The target is ribonuclease H from Vapseptimavirus VAP7.

Target sequence: MKLQKPLKIYTDGSSNPHKGKAAGWSVVFPFEKPFIMYGHLAPPSTNIVSETLAVVLALEVSAKKGMHTIIYADCDFAKKALYEWRRKWERNGYPTKNRELILRLFKAFDEHPCAEIRWVKGHAGHKYNEMADLYAKYGRDKTILPNSNATLRYFEDVPSVDQFVQNM

Starting minibinder: MKYKGMTFEEILKKNDPELAEEVMKIVEKVKEEMKGMGEEEKEKKKEEIREKLMIILAQIVLEINEED

The predicted pose of the binder on its target:
Amino acid sequence: MKLQKPLKIYTDGSSNPHKGKAAGWSVVFPFEKPFIMYGHLAPPSTNIVSETLAVVLALEVSAKKGMHTIIYADCDFAKKALYEWRRKWERNGYPTKNRELILRLFKAFDEHPCAEIRWVKGHAGHKYNEMADLYAKYGRDKTILPNSNATLRYFEDVPSVDQFVQNM
Amino acid sequence: MKYKGMTFEEILKKNDPELAEEVMKIVEKVKEEMKGMGEEEKEKKKEEIREKLMIILAQIVLEINEED
């Protein structure tokens, strides 16, 4: 019986309050050829929303496999919500701000019992944290990448969810 | 590479044809609903669908790479 390595996922969010308060998010899977989800959040949005959504998406994508999963995030809000504030909110009521996202976070976390979230200082030199930061900014700014799908990046020619949705 | 040059729809059909059929039915229903929407509401709906489709494709990619 072969020991199973944990699935490692790197997440980030970015907002720019000086550019209409749009935000972007990213989820990086560091396979031999990295696979990246990333996207845009129309204004108004925040770092809290984008960073939390990235964690939610990481949990939702990885829950199907039931693997030990380590999600690296620079998202203090999601950690405190899950590990510090949840009991109080369940007893006294959830906040009205970001309520839908918070409930989605809790549901995704509960449905992935093999997941853990580790806090990572921003760009502490790890290549996948830097990649997550970069693609969150691409999503925020709606940067058009040459020869790539804005949704997924797998060797520069990953097929276009964006093209499919655009043609709807 | 096994999936190079394939569209999202082609990858989905190859990996899970039953899911692909269900997804396409949902997409057609949403396209019909969007006919009654203003442009801002259409863009919001498109972003919601984009997110769901990204999750599906990412799950397929995870299955392809789980052997490593």

All structures and changes in binding described here are computed predictions, not laboratory measurements.

## Trial 1

In the binder, Ile55 goes to Glu, Glu63 to Met and Asn65 to Leu. Ile55 rests on target Leu57 and Val61, Glu63 grazes target Lys65, and Asn65 meets target Phe31. The set is expected to reduce affinity sharply, so the starting design remains the incumbent. No reliable complex emerges, perhaps because Glu55 brings a charge onto a nonpolar patch.

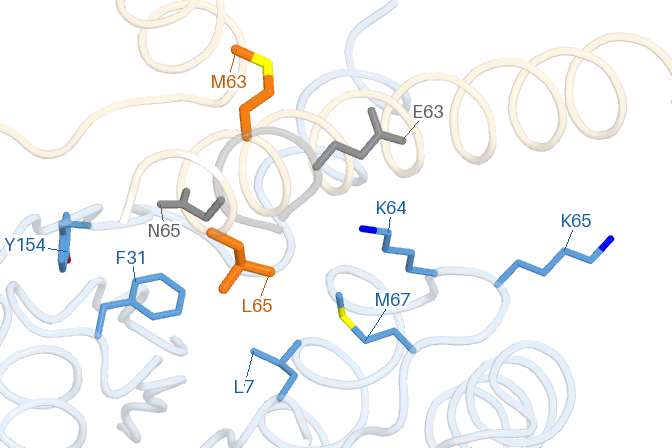
Asn65 to Leu and Glu63 to Met near target Phe31 and Lys65, with old side chains gray, new ones orange and target residues blue. Each close-up shows one of several predicted models, with close polar atoms joined by dashes; the text follows the consensus of the predictions, so the two can differ.

## Trial 2

The swaps are Met54 to Asp, Ile56 to Glu and Glu63 to Phe. Met54 lies against target Trp25 and Thr151, while the other two contribute little contact. This variant is far less likely to bind, by the model, and its placement is uncertain. Stripping water from a charged Asp54 may be costly.

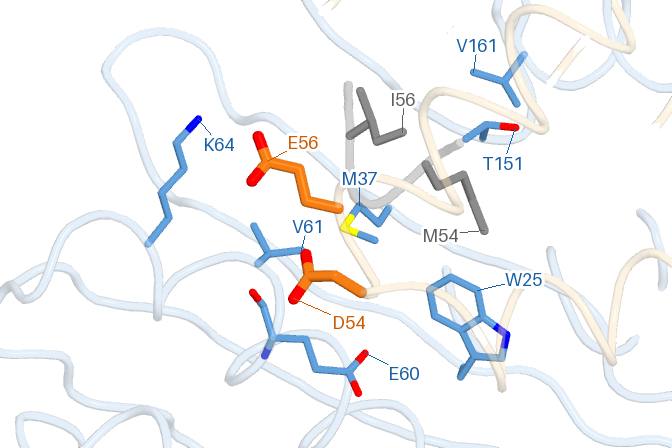
Met54 to Asp and Ile56 to Glu, overlaid on the incumbent's pose near target Trp25 and Thr151.

## Trial 3

Ile11 to Glu, Leu57 to Glu and Leu62 to Arg alter three binder contacts. The first residue touches target Pro159, the second Leu152, and the third Leu7, Phe29, Phe31 and Val61. The combination is predicted to be severely damaging. No convincing binding mode remains, and any of the new charges could disrupt hydrophobic packing.

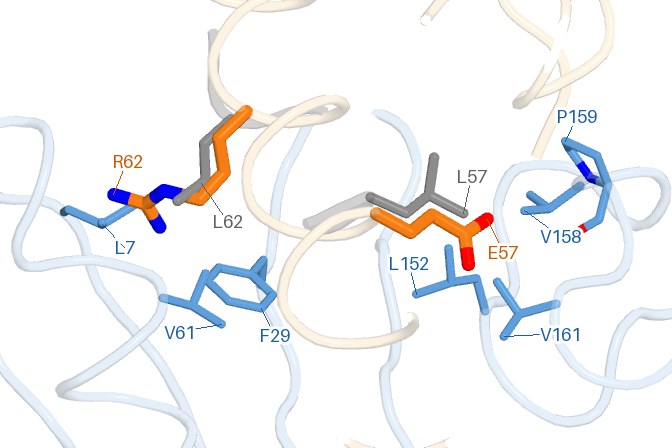
Leu62 to Arg and Leu57 to Glu, overlaid on the incumbent's pose near target Phe29 and Leu152.

## Trial 4

Glu51 goes to Ala, Ile55 to Val and Leu62 to Ala. Glu51 forms a salt bridge with target Arg104, and the other two both touch target Val61. A large loss of affinity is expected. The model cannot place this variant reliably, plausibly because shorter side chains sacrifice both an ion pair and buried surface.

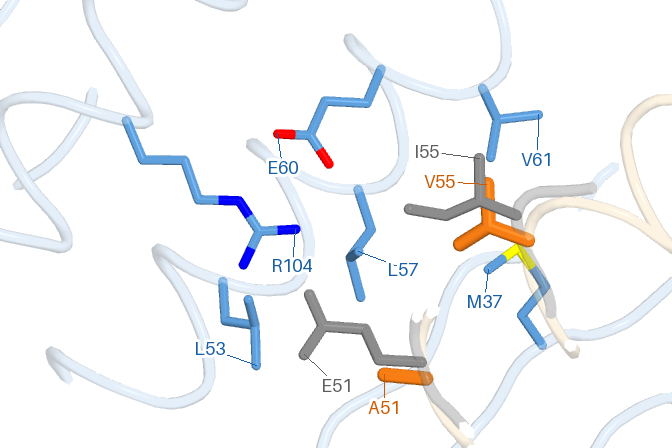
Ile55 to Val and Glu51 to Ala, overlaid on the incumbent's pose near target Leu57 and Arg104.

## Trial 5

Next come Ala58 to Ile, Gln59 to Tyr and Glu66 to Asp. Ala58 nestles against target Phe35, Met37 and Val61, Gln59 hydrogen-bonds to the backbone of target Glu60, and Glu66 pairs with target Lys65. By the model, binding becomes much less likely, with no dependable pose. Ile58 may crowd its neighbors, and Tyr59 may miss the hydrogen bond.

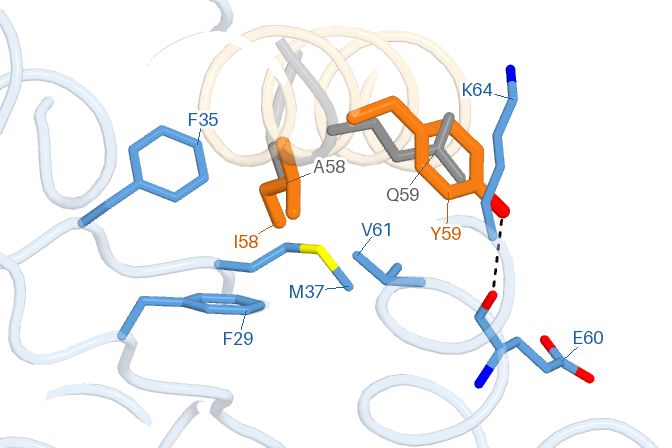
Ala58 to Ile and Gln59 to Tyr beside target Phe35, Met37 and Glu60.

## Trial 6

The swaps are Met54 to Val, Leu62 to Tyr and Asn65 to Pro. Met54 touches target Trp25 and Thr151, Leu62 sits in the cluster around target Phe29, and Asn65 meets target Phe31. Together they are expected to enhance affinity, and all three enter the incumbent.

Val54 now contacts target Leu152 and Val161, while Pro65 stays on target Phe31. Tyr62 gives up target Leu7 but adds Phe35 and Lys65. Binder Ile64 gains target Lys65 and Met67, and binder Glu66 loses its salt bridge. Better seating of the binder's terminal loop may explain the gain, though no swap is isolated.

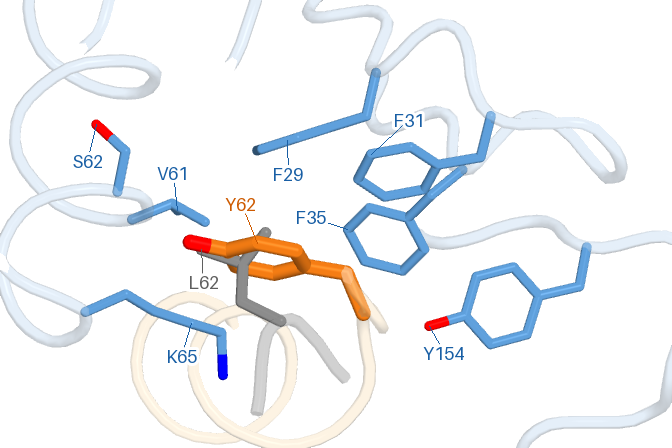
Leu62 to Tyr among target Phe29, Phe31, Phe35 and Lys65.

## Trial 7

Met1 goes to Ala, Tyr3 to Ile and Arg50 to Val. The first two only brush the target, whereas Arg50 pairs with target Asp162 and leans on Val165. The set is predicted to be highly damaging. No clear pose results, and loss of the salt bridge is the likeliest cause.

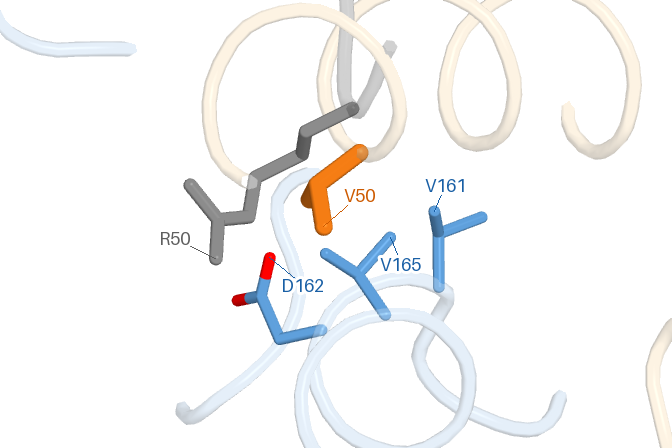
Arg50 to Val, overlaid on the incumbent's pose near target Asp162 and Val165.

## Trial 8

This trial combines Lys46 to Glu, Glu51 to Leu and Asp68 to Pro. Lys46 lies along target Val165 and Met168, Glu51 pairs with target Arg104, and Asp68 skims target Lys5. Predicted affinity falls steeply, and the binder's position becomes uncertain. Leucine cannot keep the ion pair, and glutamate may be a poor substitute for lysine's long hydrocarbon stem.

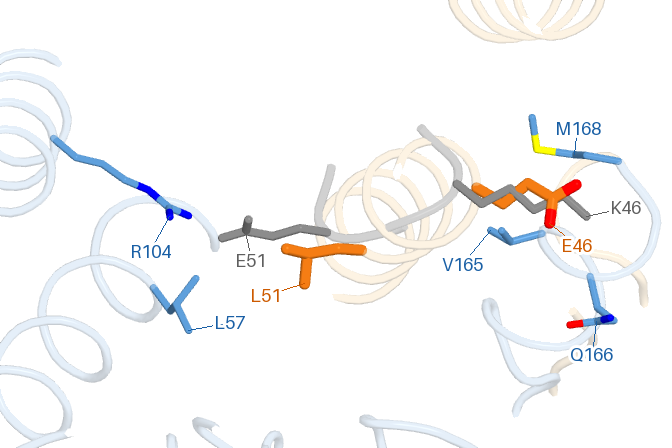
Glu51 to Leu and Lys46 to Glu, overlaid on the incumbent's pose near target Arg104 and Met168.

## Trial 9

Phe8 goes to Tyr, Tyr62 to Arg and Glu63 to Ser. Phe8 presses on target Val161 and Phe164, Tyr62 occupies the target's phenylalanine cluster, and Glu63 grazes its edge. The model finds binding far less likely and offers no trustworthy complex. As in trial 3, arginine may suit the cluster poorly, though the new hydroxyl of Tyr8 could also interfere.

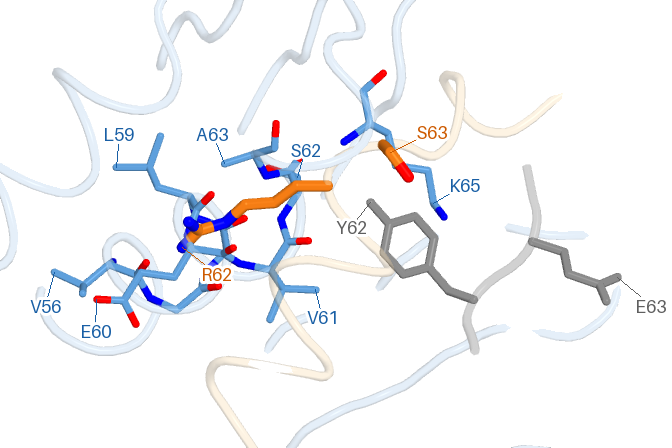
Tyr62 to Arg and Glu63 to Ser, overlaid on the incumbent's pose near target Val61 and Lys65.

## Trial 10

The binder takes Tyr3 to Lys and Val61 to Ala. Tyr3 lightly touches target Asp157 and Pro159, and the valine rests on target Phe35. The pair is expected to reduce affinity greatly. There is no reliable structure to inspect, but alanine may be too short to cover the target's ring.

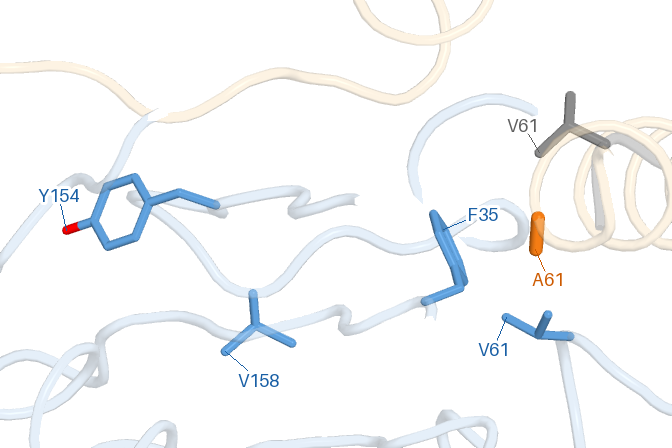
Binder Val61 to Ala near target Phe35 and Val158.

## Trial 11

Phe8 to Met accompanies binder Val61 to Thr. The old ring contacts target Val161 and Phe164, and the old valine target Phe35. This pair is predicted to be strongly damaging, leaving the pose unresolved. Methionine lacks a flat, rigid face and threonine adds polarity, so either could weaken packing.

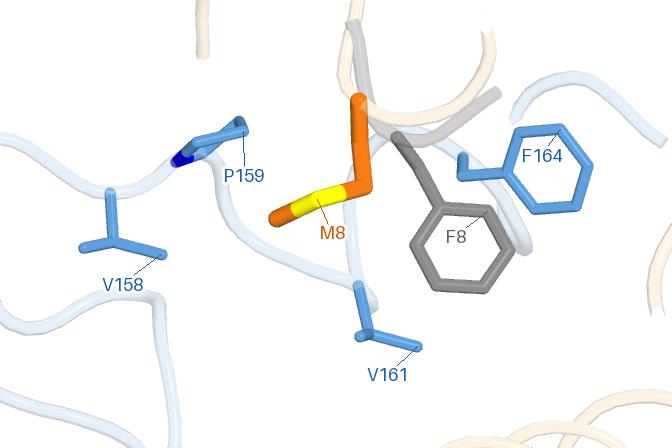
Phe8 to Met, overlaid on the incumbent's pose near target Val161 and Phe164.

## Trial 12

Val54 goes to Ala, Tyr62 to Leu and Asp68 to Glu. Val54 touches target Leu152 and Val161, Tyr62 the phenylalanine cluster, and Asp68, faintly, target Lys5. The swaps are predicted to be tolerated, with little change, and the incumbent stays.

Ala54 only grazes target Val161, and Glu68 has no lasting partner. Leu62 keeps target Phe29, Phe31, Phe35 and Lys65, and its backbone hydrogen-bonds to that lysine. Binder position 62 apparently does not need an aromatic ring.

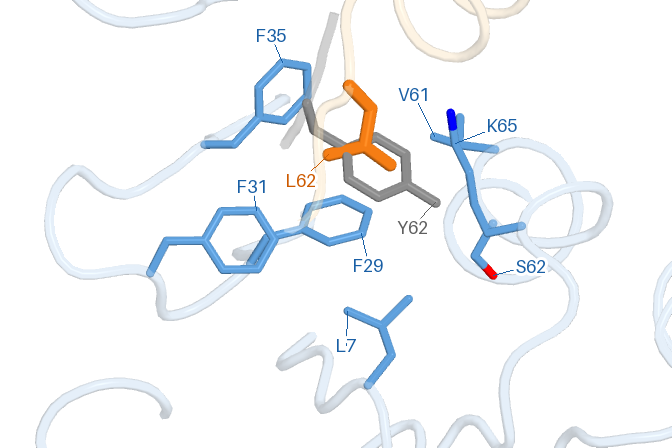
Tyr62 to Leu among target Phe29, Phe31, Phe35 and Lys65.

## Trial 13

The binder swaps are Leu19 to Val, Leu57 to Ile and Val61 to Phe. The first residue brushes target Lys64, the second contacts target Leu152 and Val161, and the third target Phe35. By the model, the variant is much less likely to bind. It has no settled pose, and the earlier contacts do not explain why swaps that all stay hydrophobic cost so much.

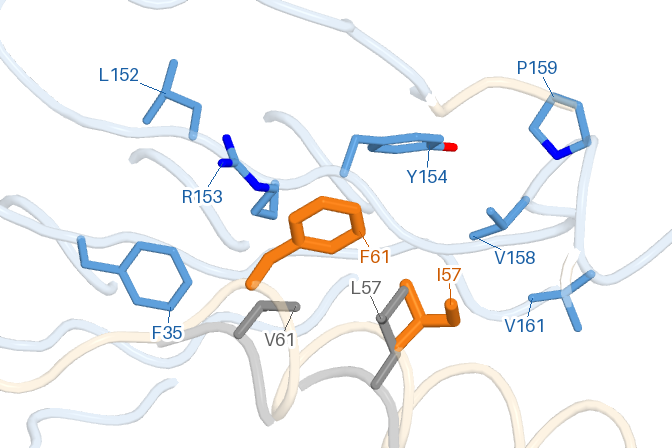
Binder Val61 to Phe and Leu57 to Ile near target Phe35, Leu152 and Val161.

## Trial 14

Ile26 goes to Val and binder Val61 to Trp. Ile26 has no regular partner on the target, while the valine meets target Phe35. The pair is predicted to be advantageous, and both swaps are carried forward.

Trp61 keeps target Phe35, and Val26 stays off the interface. Binder Phe8 gains target Ser160, binder Val54 gains target Phe155, and binder Arg50 hydrogen-bonds to the Phe155 backbone. Binder Ile11 and Ala58 lose target Pro159 and Phe35, respectively. These scattered changes suggest a small, favorable shift of the binder, possibly prompted by the bulky indole.

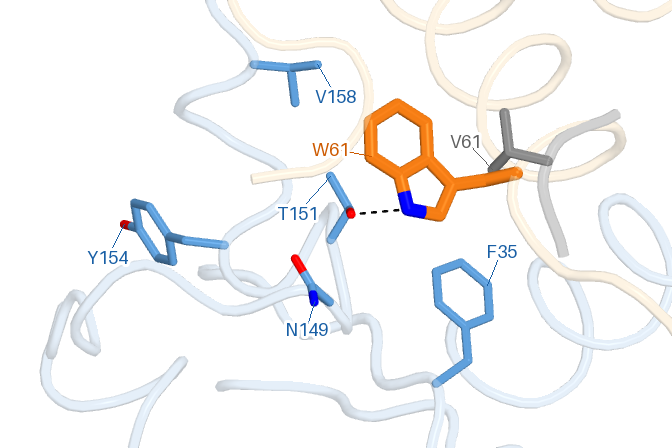
Binder Val61 to Trp near target Phe35, Tyr154 and Val158.

## Trial 15

Here Val30 goes to Glu, Arg50 to His and Leu53 to Pro. In the binder, Val30 touches target Met168, Arg50 bonds to target Phe155 and Asp162, and Leu53 covers target Val161 and Phe164. Affinity is expected to drop sharply, and no credible complex forms. Proline probably distorts the binder's third helix, while histidine is unlikely to match arginine's reach and charge.

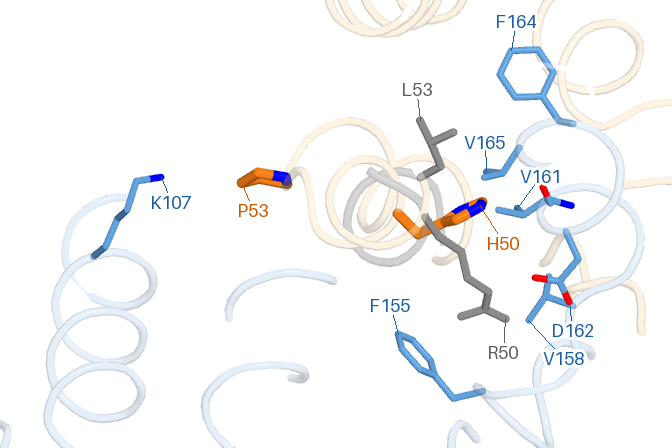
Arg50 to His and Leu53 to Pro, overlaid on the incumbent's pose near target Asp162 and Phe164.

## Trial 16

The binder receives Lys31 to Arg, Leu53 to Ile and Trp61 to Tyr. The lysine touches target Met168, the leucine target Val161 and Phe164, and the tryptophan target Phe35. The model predicts severe damage and cannot position the binder securely. Each swap preserves chemical class, so exact shape may matter, but the culprit is unclear.

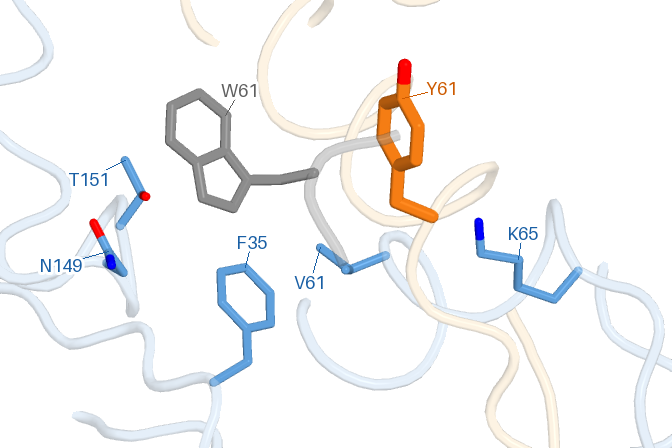
Trp61 to Tyr, overlaid on the incumbent's pose near target Phe35.

## Trial 17

Leu19 goes to Met, Gly38 to Ser and Tyr62 to Ile. Leu19 skims target Lys64, and Gly38 makes no persistent contact. Tyr62 sits in the phenylalanine cluster, with hydrogen bonds to target Val61 and Lys65. This variant is more likely to bind, by the model, and becomes the incumbent.

Met19 and Ser38 remain peripheral. Ile62 contacts target Phe29, Phe31, Val61 and Lys65, giving up Phe35 and the hydrogen bonds, while binder Trp61 gains target Val158. A smaller neighbor may let the tryptophan settle better, although the other swaps could contribute.

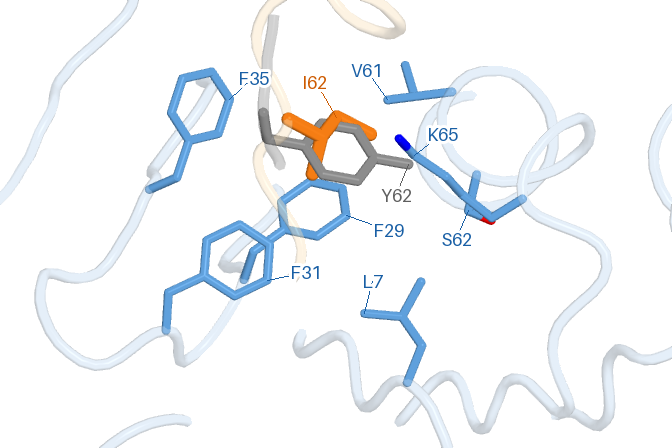
Tyr62 to Ile among target Phe29, Phe31, Val61 and Lys65.

## Trial 18

The swaps are Phe8 to Asn, Val27 to Tyr and Ala58 to Tyr. Phe8 contacts target Ser160, Val161 and Phe164, Val27 meets target Phe164 and Met168, and Ala58 faces target Val61. The set is expected to reduce affinity markedly, with no well-defined pose. Asparagine removes hydrophobic surface, and the tyrosines may overfill spaces suited to small residues.

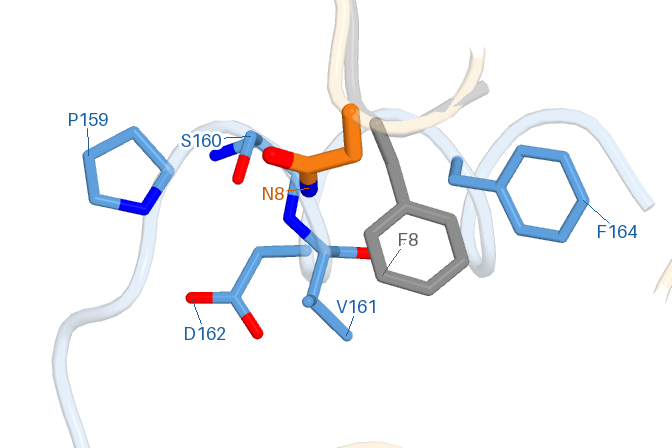
Phe8 to Asn, overlaid on the incumbent's pose near target Ser160, Val161 and Phe164.

## Trial 19

Val27 goes to Phe, Glu51 to Leu and Gln59 to Tyr. Val27 rests on target Phe164 and Met168, Glu51 pairs with target Arg104, and Gln59 bonds to the backbone of target Glu60. Binding is predicted to be far less likely. No dependable arrangement emerges, perhaps because lost polar links compound crowding by Phe27.

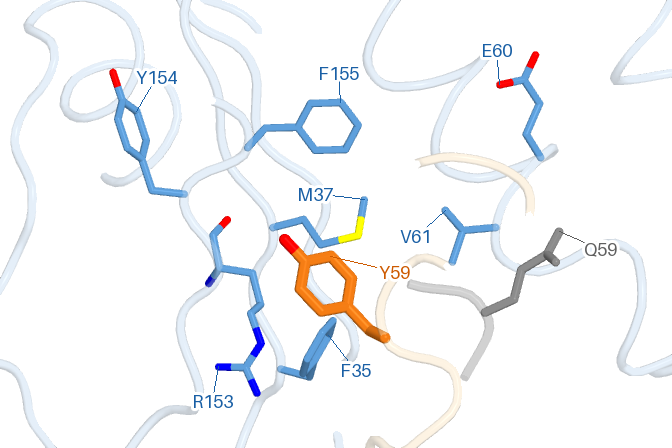
Gln59 to Tyr, overlaid on the incumbent's pose near target Glu60 and Val61.

## The resulting design

The best design is that of trial 17, which is far more likely to bind than the start, by the model. Relative to the start, it carries Leu19 to Met, Ile26 to Val, Gly38 to Ser, Met54 to Val, Val61 to Trp, Leu62 to Ile and Asn65 to Pro, and its interface is predicted with confidence.

Final sequence: MKYKGMTFEEILKKNDPEMAEEVMKVVEKVKEEMKGMSEEEKEKKKEEIREKLVIILAQIWIEIPEED

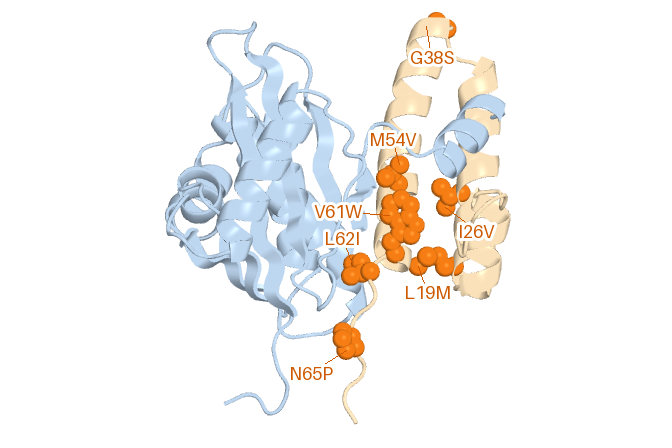
The whole final complex, with the target pale blue, the binder pale orange and side chains that differ from the start as orange spheres.

## What the predictions favor

The predictions favor a binder that covers two hydrophobic areas. One is the target's C-terminal helix, where Val161, Phe164 and Met168 receive binder Phe8, Met24, Val27, Val30, Met34, Ile49, Leu53 and Val54, supported by Lys31 and Lys46. The other surrounds target Phe29, Phe31, Phe35 and Val61. Here the best design uses Ala58, Trp61, Ile62 and Ile64, with its Ile55 on nearby target Leu57. Binder position 62 accepts leucine, tyrosine or isoleucine, and position 54 accepts nonpolar residues of several sizes. Position 61 follows no simple size rule, since valine and tryptophan appear in favored designs, but phenylalanine and tyrosine only in disfavored ones.

Polar links persist in every incumbent: binder Arg50 to target Asp162, binder Glu51 to target Arg104, and binder Gln59 to the backbone of target Glu60. Because swaps always come in groups, rules for single positions remain inferences. Within that limit, the predictions favor keeping these links and avoiding charge at binder positions 54, 55, 57 and 62, extra bulk at 27 and 58, replacement of Phe8, and proline within the third helix.